How can a small helical protein cover a surface where greasy loops lie beside charged side chains and exposed backbone? That is the problem posed by this site on a type 11 methyltransferase from Actinomycetes.

Target sequence: MSTTSVLTGARMRWALAAGAAAAAGYWWFGDKAPYPYAQCRLLDLPLPFLTSDRLDTVLEPRRGERILEVGPGTGLQSLHIAPQLGPQGRLDVLDVQSEMLDHVMRRAAEQELDNVFPTRSDARELPFEDGTFDAMYLVTALGEIPEPERVLSEAARVLAPGGRLVVGEFFDRHWIPFGRLHRLADSSGLHLQTRSGSTLAYLARFSPCAAGPGSAEPSLVGV

Starting minibinder, 86 residues: PDLPKYFFILFEASAEKLDALLAELAAEGITLTEEEIDEKAEVAAEMFQDAMEKFVEENGNAPDFEEKFYKMKDESLAEIEAATYA

Here is the predicted structure of the unmutated complex.
Amino acid sequence: MSTTSVLTGARMRWALAAGAAAAAGYWWFGDKAPYPYAQCRLLDLPLPFLTSDRLDTVLEPRRGERILEVGPGTGLQSLHIAPQLGPQGRLDVLDVQSEMLDHVMRRAAEQELDNVFPTRSDARELPFEDGTFDAMYLVTALGEIPEPERVLSEAARVLAPGGRLVVGEFFDRHWIPFGRLHRLADSSGLHLQTRSGSTLAYLARFSPCAAGPGSAEPSLVGV
Amino acid sequence: PDLPKYFFILFEASAEKLDALLAELAAEGITLTEEEIDEKAEVAAEMFQDAMEKFVEENGNAPDFEEKFYKMKDESLAEIEAATYA
Repeated sequence: MSTTSVLTGARMRWALAAGAAAAAGYWWFGDKAPYPYAQCRLLDLPLPFLTSDRLDTVLEPRRGERILEVGPGTGLQSLHIAPQLGPQGRLDVLDVQSEMLDHVMRRAAEQELDNVFPTRSDARELPFEDGTFDAMYLVTALGEIPEPERVLSEAARVLAPGGRLVVGEFFDRHWIPFGRLHRLADSSGLHLQTRSGSTLAYLARFSPCAAGPGSAEPSLVGV
Repeated sequence: PDLPKYFFILFEASAEKLDALLAELAAEGITLTEEEIDEKAEVAAEMFQDAMEKFVEENGNAPDFEEKFYKMKDESLAEIEAATYA
């Protein structure tokens, strides 16, 4: 502050705020920047509508299930969900950044969790066979991925027919508003089962059951 | 001050306010499309986030931070209401 000129503290804080905004832009465009993770840690954001208890209610993890988490961030949800699956269940955690996965796996090891498995990959092309997972979830992650419709199509593919997708989003510059999510999911063969939260922060559960994308018939509406 | 705490207070209040306003419009027979709701959500979210950023810049070290925060919160909610009905 005083080392650069006769600047006030307000000007220094503005410079720091501008740097944070630029870093958020790099995350959005690059998809490789760890800044959204660091920003969450810097702000110490407890996610008020995206709590582990609310995730439990919407996701309904069961012993013995195999579940996919995309974008595990700090591992808050990973370390909460994995124990519930039991020794016969499995949590696969997926991110494009090995640093994120290393962090989650270190924390899992500290808690002696043996059922957490890392995959470094792009969620737009999941390295799993059709019907592999009983459930898949993304909490504050889908909005950070370009072409979210590809992620949803892959979710529909890798989920078992009775499986479920849960998406949690709360407002930030990169979130997906619910209406957009709903339209993209319908187009991907994912049908809304339930939604909780608010307009600005939600958990939404979808099923890959082929109820029919007939609700998304643009040719019938295009006059 | 515990900035994450105050951010989530503002966020929760803004979400509750927006949802209440949308419910009032629906009760009056005004049915917004999901796209229109998304647009109002984007405006509201931008407004309270800008208000918080400005507030922290101006008052981040103020001894009366909490009192000023709640006054700013009430003003931000009123602006969201005005924008939602616009």

All structures and outcomes here are computed predictions, and real binding may differ. Each step mutates the binder and compares it with the baseline, the best design so far. Residues are the binder's unless marked as the target's.

Problem. A15, in helix 1, rests against target L200. Is A15L predicted to bind more strongly, more weakly or the same?

Solution. Much more weakly. The leucine also reaches target S198, but the binder shifts and F11 loses target L200. The extra bulk probably crowds a close fit.

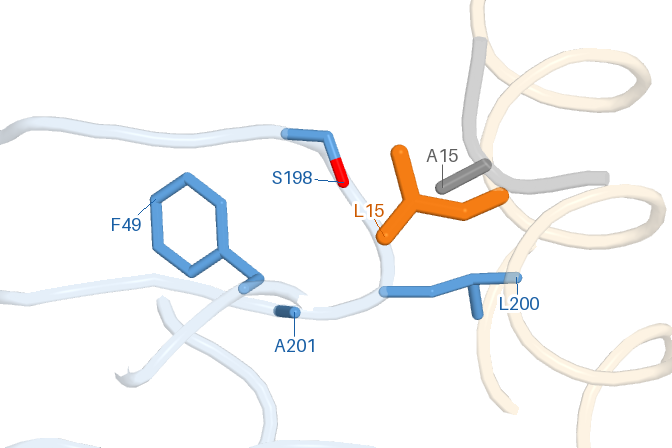
A15L beside target F49, S198, L200 and A201, with the old side chain gray, the new orange and target residues blue. The close-ups each come from a single predicted structure, whose polar contacts are dashed; the text counts only contacts that most of the models share.

Problem. F8, in helix 1, packs against target L45 and P48. For predicted binding, is F8I an upgrade or a downgrade?

Solution. Neither. Isoleucine only grazes target P46 and P48, suggesting that the ring is dispensable. The baseline stands.

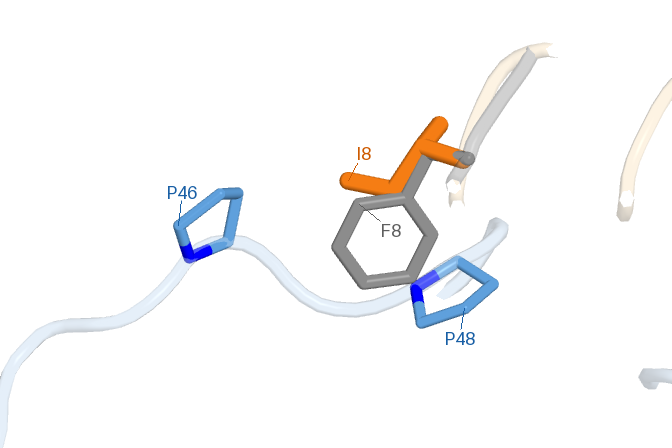
F8I near target P46 and P48, with the old binder overlaid on the new pose.

Problem. F8L replaces the same ring. Should it bind more or less avidly than the baseline?

Solution. More avidly, by prediction, and F8L is carried forward. Leucine sits on target P48. As the binder shifts, F11 meets target F49, F48 meets target F171, and E53 forms a salt bridge with target R173. Since isoleucine gives no gain, shape probably matters more than size.

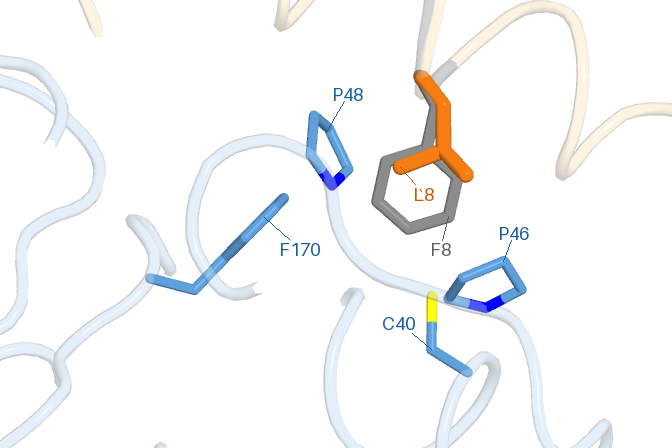
F8L among target C40, P46, P48 and F170, with the old binder overlaid.

Problem. F7, in helix 1, touches target W28, while M52, in helix 2, has no lasting contact. Are F7L and M52R together likely to harm binding?

Solution. Yes, the predicted harm is large. L7 meets target F29, and R52 pairs with target D172 but lies near target R173. Charge repulsion, the lost ring or both could be responsible.

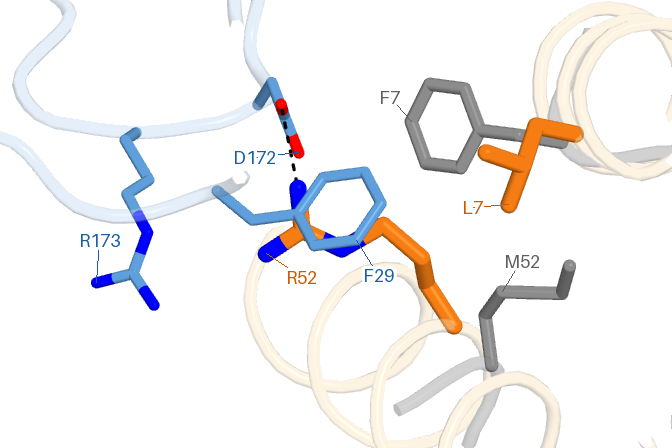
F7L and M52R with target F29, D172 and R173, with the old binder overlaid.

Problem. A23, in helix 1, has no steady partner. D38, in helix 2, lies against target P177 and hydrogen-bonds to the backbone of target G179 and R180. Can A23L with D38L out-bind the baseline?

Solution. No, it is predicted to fall far short, and the binder cannot be placed reliably. Leucine's side chain cannot make those hydrogen bonds, a plausible cause, though neither mutation is tested alone.

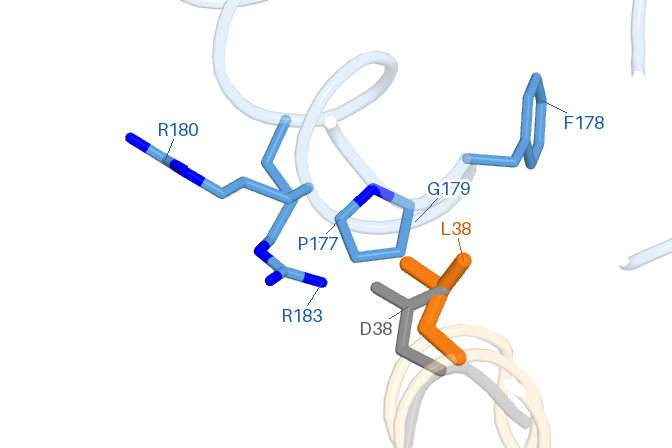
D38L laid onto the earlier pose, beside target P177, G179 and R180.

Problem. E34, in helix 2, touches target F178 and G179 and hydrogen-bonds to target H182. Which way does predicted binding move with E34Q?

Solution. Sharply downward. The packing survives, but the hydrogen bond goes, as does the bond from D38 to target R180. The carboxylate seems to anchor this end of the helix.

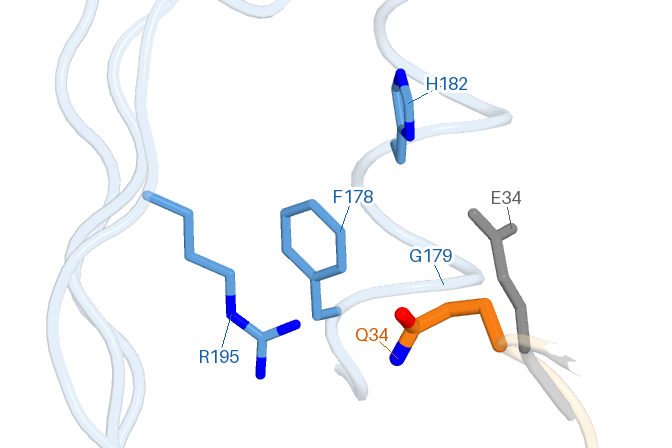
E34Q beside target F178, G179, H182 and R195.

Problem. F7V removes the ring that touches target W28. Is the expected binding stronger, weaker or unchanged?

Solution. Far weaker. Valine meets target A15 in a shifted pose, and E53 loses its salt bridge. Together with the F7L step, this suggests that position 7 needs a large ring.

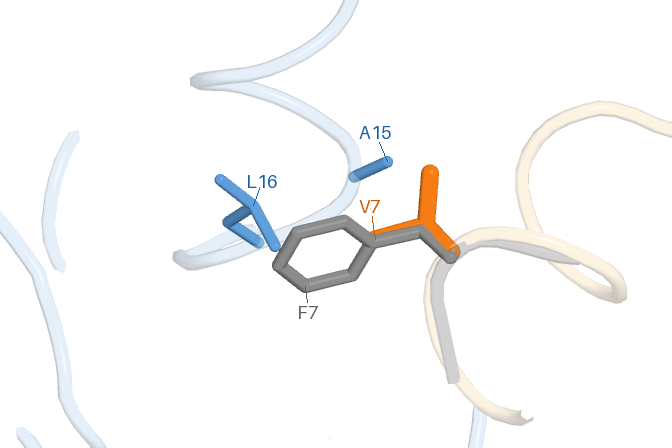
F7V near target A15 and L16, with the old binder overlaid.

Problem. L18, in helix 1, contacts target T199 and L200, and E53, in helix 2, pairs with target R173. Is L18F with E53Q an upgrade or a downgrade?

Solution. A predicted upgrade, and both join the baseline. F18 keeps the same partners, and Q53 hydrogen-bonds to target R173. L3, P4 and F7 gain target P36, Q39 and P34 respectively, while L8, F11 and A15 lose some packing. This reseating may explain the gain, but neither mutation can be credited alone.

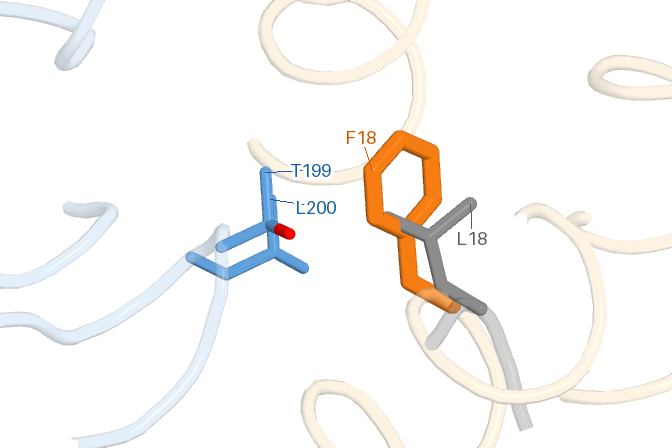
L18F against target T199 and L200.

Problem. L3, early in helix 1, leans on target P36. Should L3Y bind more or less avidly?

Solution. About equally, by prediction, so L3 stays. Tyrosine touches the same proline, apparently adding little, although E46 gains a salt bridge with target R173.

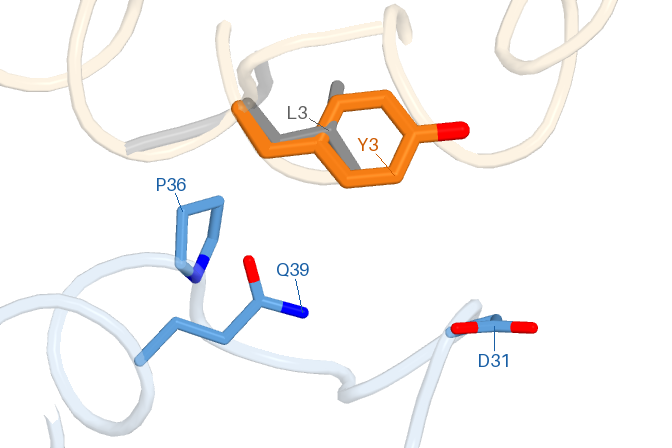
L3Y near target D31, P36 and Q39.

Problem. V56, in helix 2, just brushes target P36. Is V56F likely to harm binding?

Solution. No, it is predicted to be neutral, and is not kept. The ring finds target W28, but L3, P4 and F7 lose their recent contacts, perhaps an even trade.

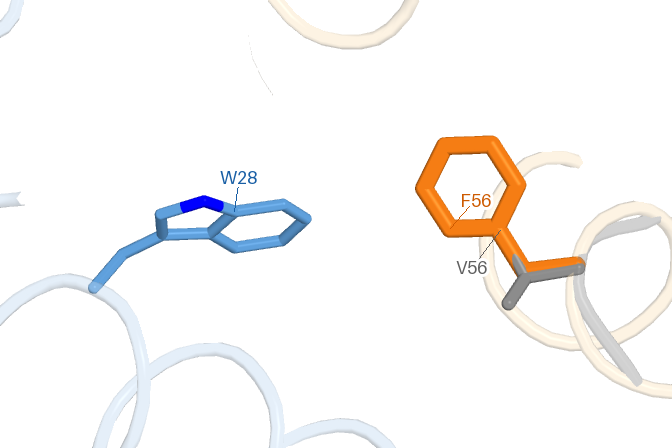
V56F beside target W28, with the old binder overlaid.

Problem. L22, in helix 1, rests on target T199. Can L22F out-bind the baseline?

Solution. No, its modelled binding falls far short. The ring keeps that partner, but the binder moves, and L3, P4 and F7 lose their contacts near target P36 despite gains elsewhere. Added bulk may lever the helix out of place.

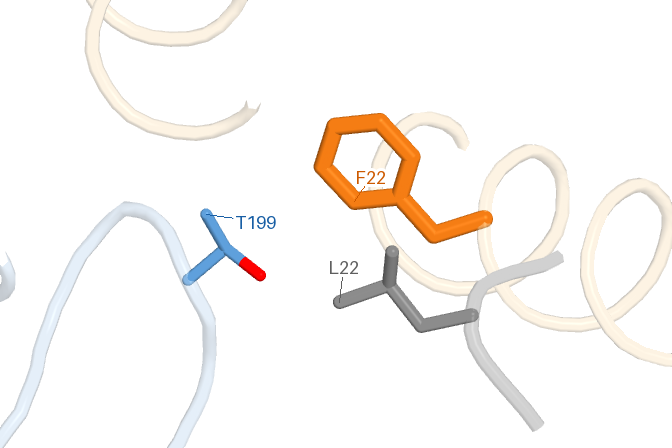
L22F against target T199.

Problem. E12, in helix 1, lies across target P48 and F49. Which way does predicted binding move with E12L?

Solution. Downward. Leucine retains only target F49, and the start of helix 1 loses contacts. Glutamate's unbranched stem may fit this nonpolar patch better than a forked side chain.

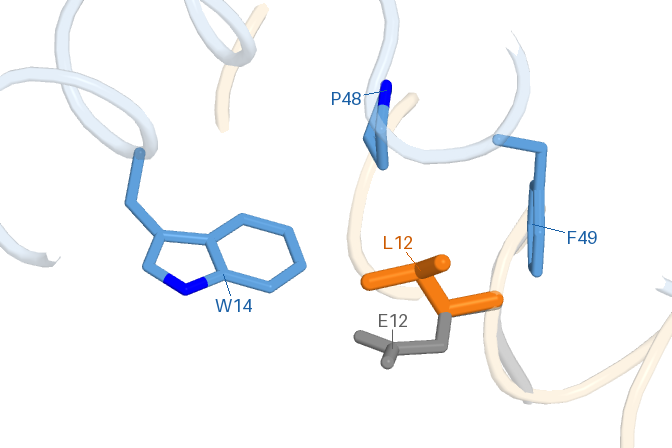
E12L near target W14, P48 and F49, with the old binder overlaid.

Problem. E35, in helix 2, scarcely reaches target R183. Is E35D a stronger binder, a weaker one or unchanged?

Solution. Essentially unchanged in the prediction, so E35 stays. D35 gains a salt bridge with target R183 while D38 loses one, and the two probably cancel.

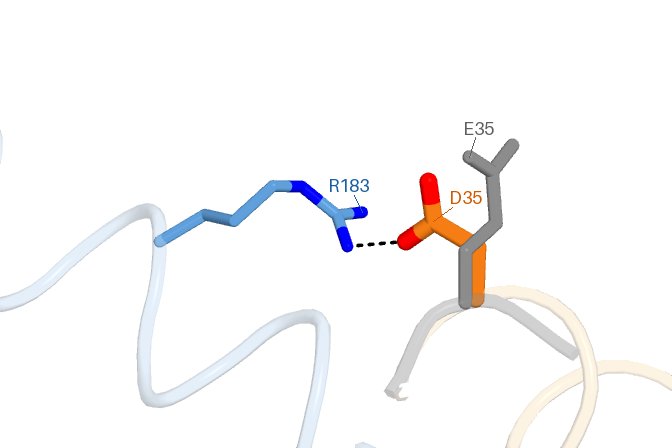
E35D beside target R183.

Problem. A45, in helix 2, packs against target F171 and W175. Is A45G an upgrade or a downgrade?

Solution. A predicted upgrade, which becomes the baseline. Glycine only skims target F171 and L200. F7, L8 and F11 gain target F170, P48 and F49 respectively, though F11 and S14 give up other contacts. Glycine usually destabilizes helices, but here losing the methyl group may let the binder settle better.

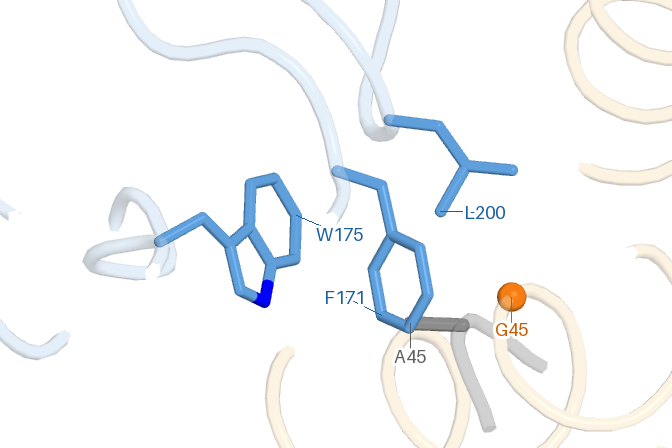
A45G near target F171, W175 and L200.

Problem. G45 hardly contacts target F171 and L200. Should G45Y bind more or less avidly?

Solution. Far less avidly, by prediction. Tyrosine reaches target F171 and D172, but E42 loses target W175 and Q49 loses target F171. With glycine ahead of both alanine and tyrosine, space here seems scarce.

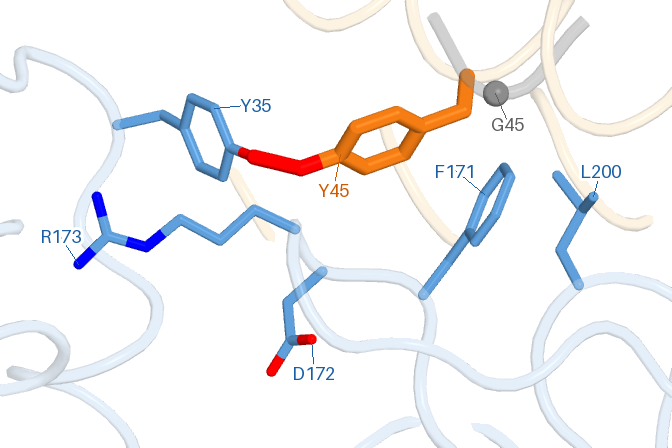
G45Y among target Y35, F171, D172, R173 and L200.

The best design carries F8L, L18F, A45G and E53Q, and is predicted to bind far better than the start.

Final sequence: PDLPKYFLILFEASAEKFDALLAELAAEGITLTEEEIDEKAEVAGEMFQDAMQKFVEENGNAPDFEEKFYKMKDESLAEIEAATYA

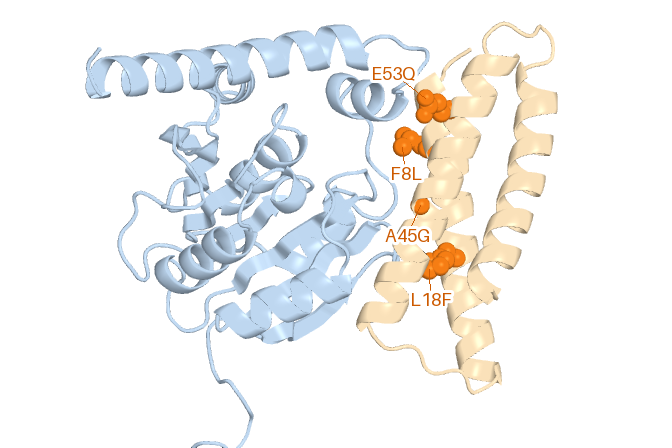
The final complex, with the target pale blue, the binder pale orange and side chains that differ from the start as orange spheres.

The predictions favor a largely nonpolar face on helix 1: phenylalanine at 7 against target P36, Y37 and F170, leucine at 8 against target L45 and P48, and F11 among target F49, F170 and L200. Position 12 prefers glutamate to leucine, and F18 and Q53 are supported only as a pair.

Acidic side chains supply the polar anchors. E34 bonds to target H182 and D38 to the backbone of target G179 and R180. D19 and E42 bond to target T199 and W175 respectively, although they, like F11, are never varied.

The predictions also favor small residues at 15 and 45. They argue against bulk at either, a ring at 22, a smaller side chain at 7, and removing the carboxylate at 34 or, less certainly, at 38.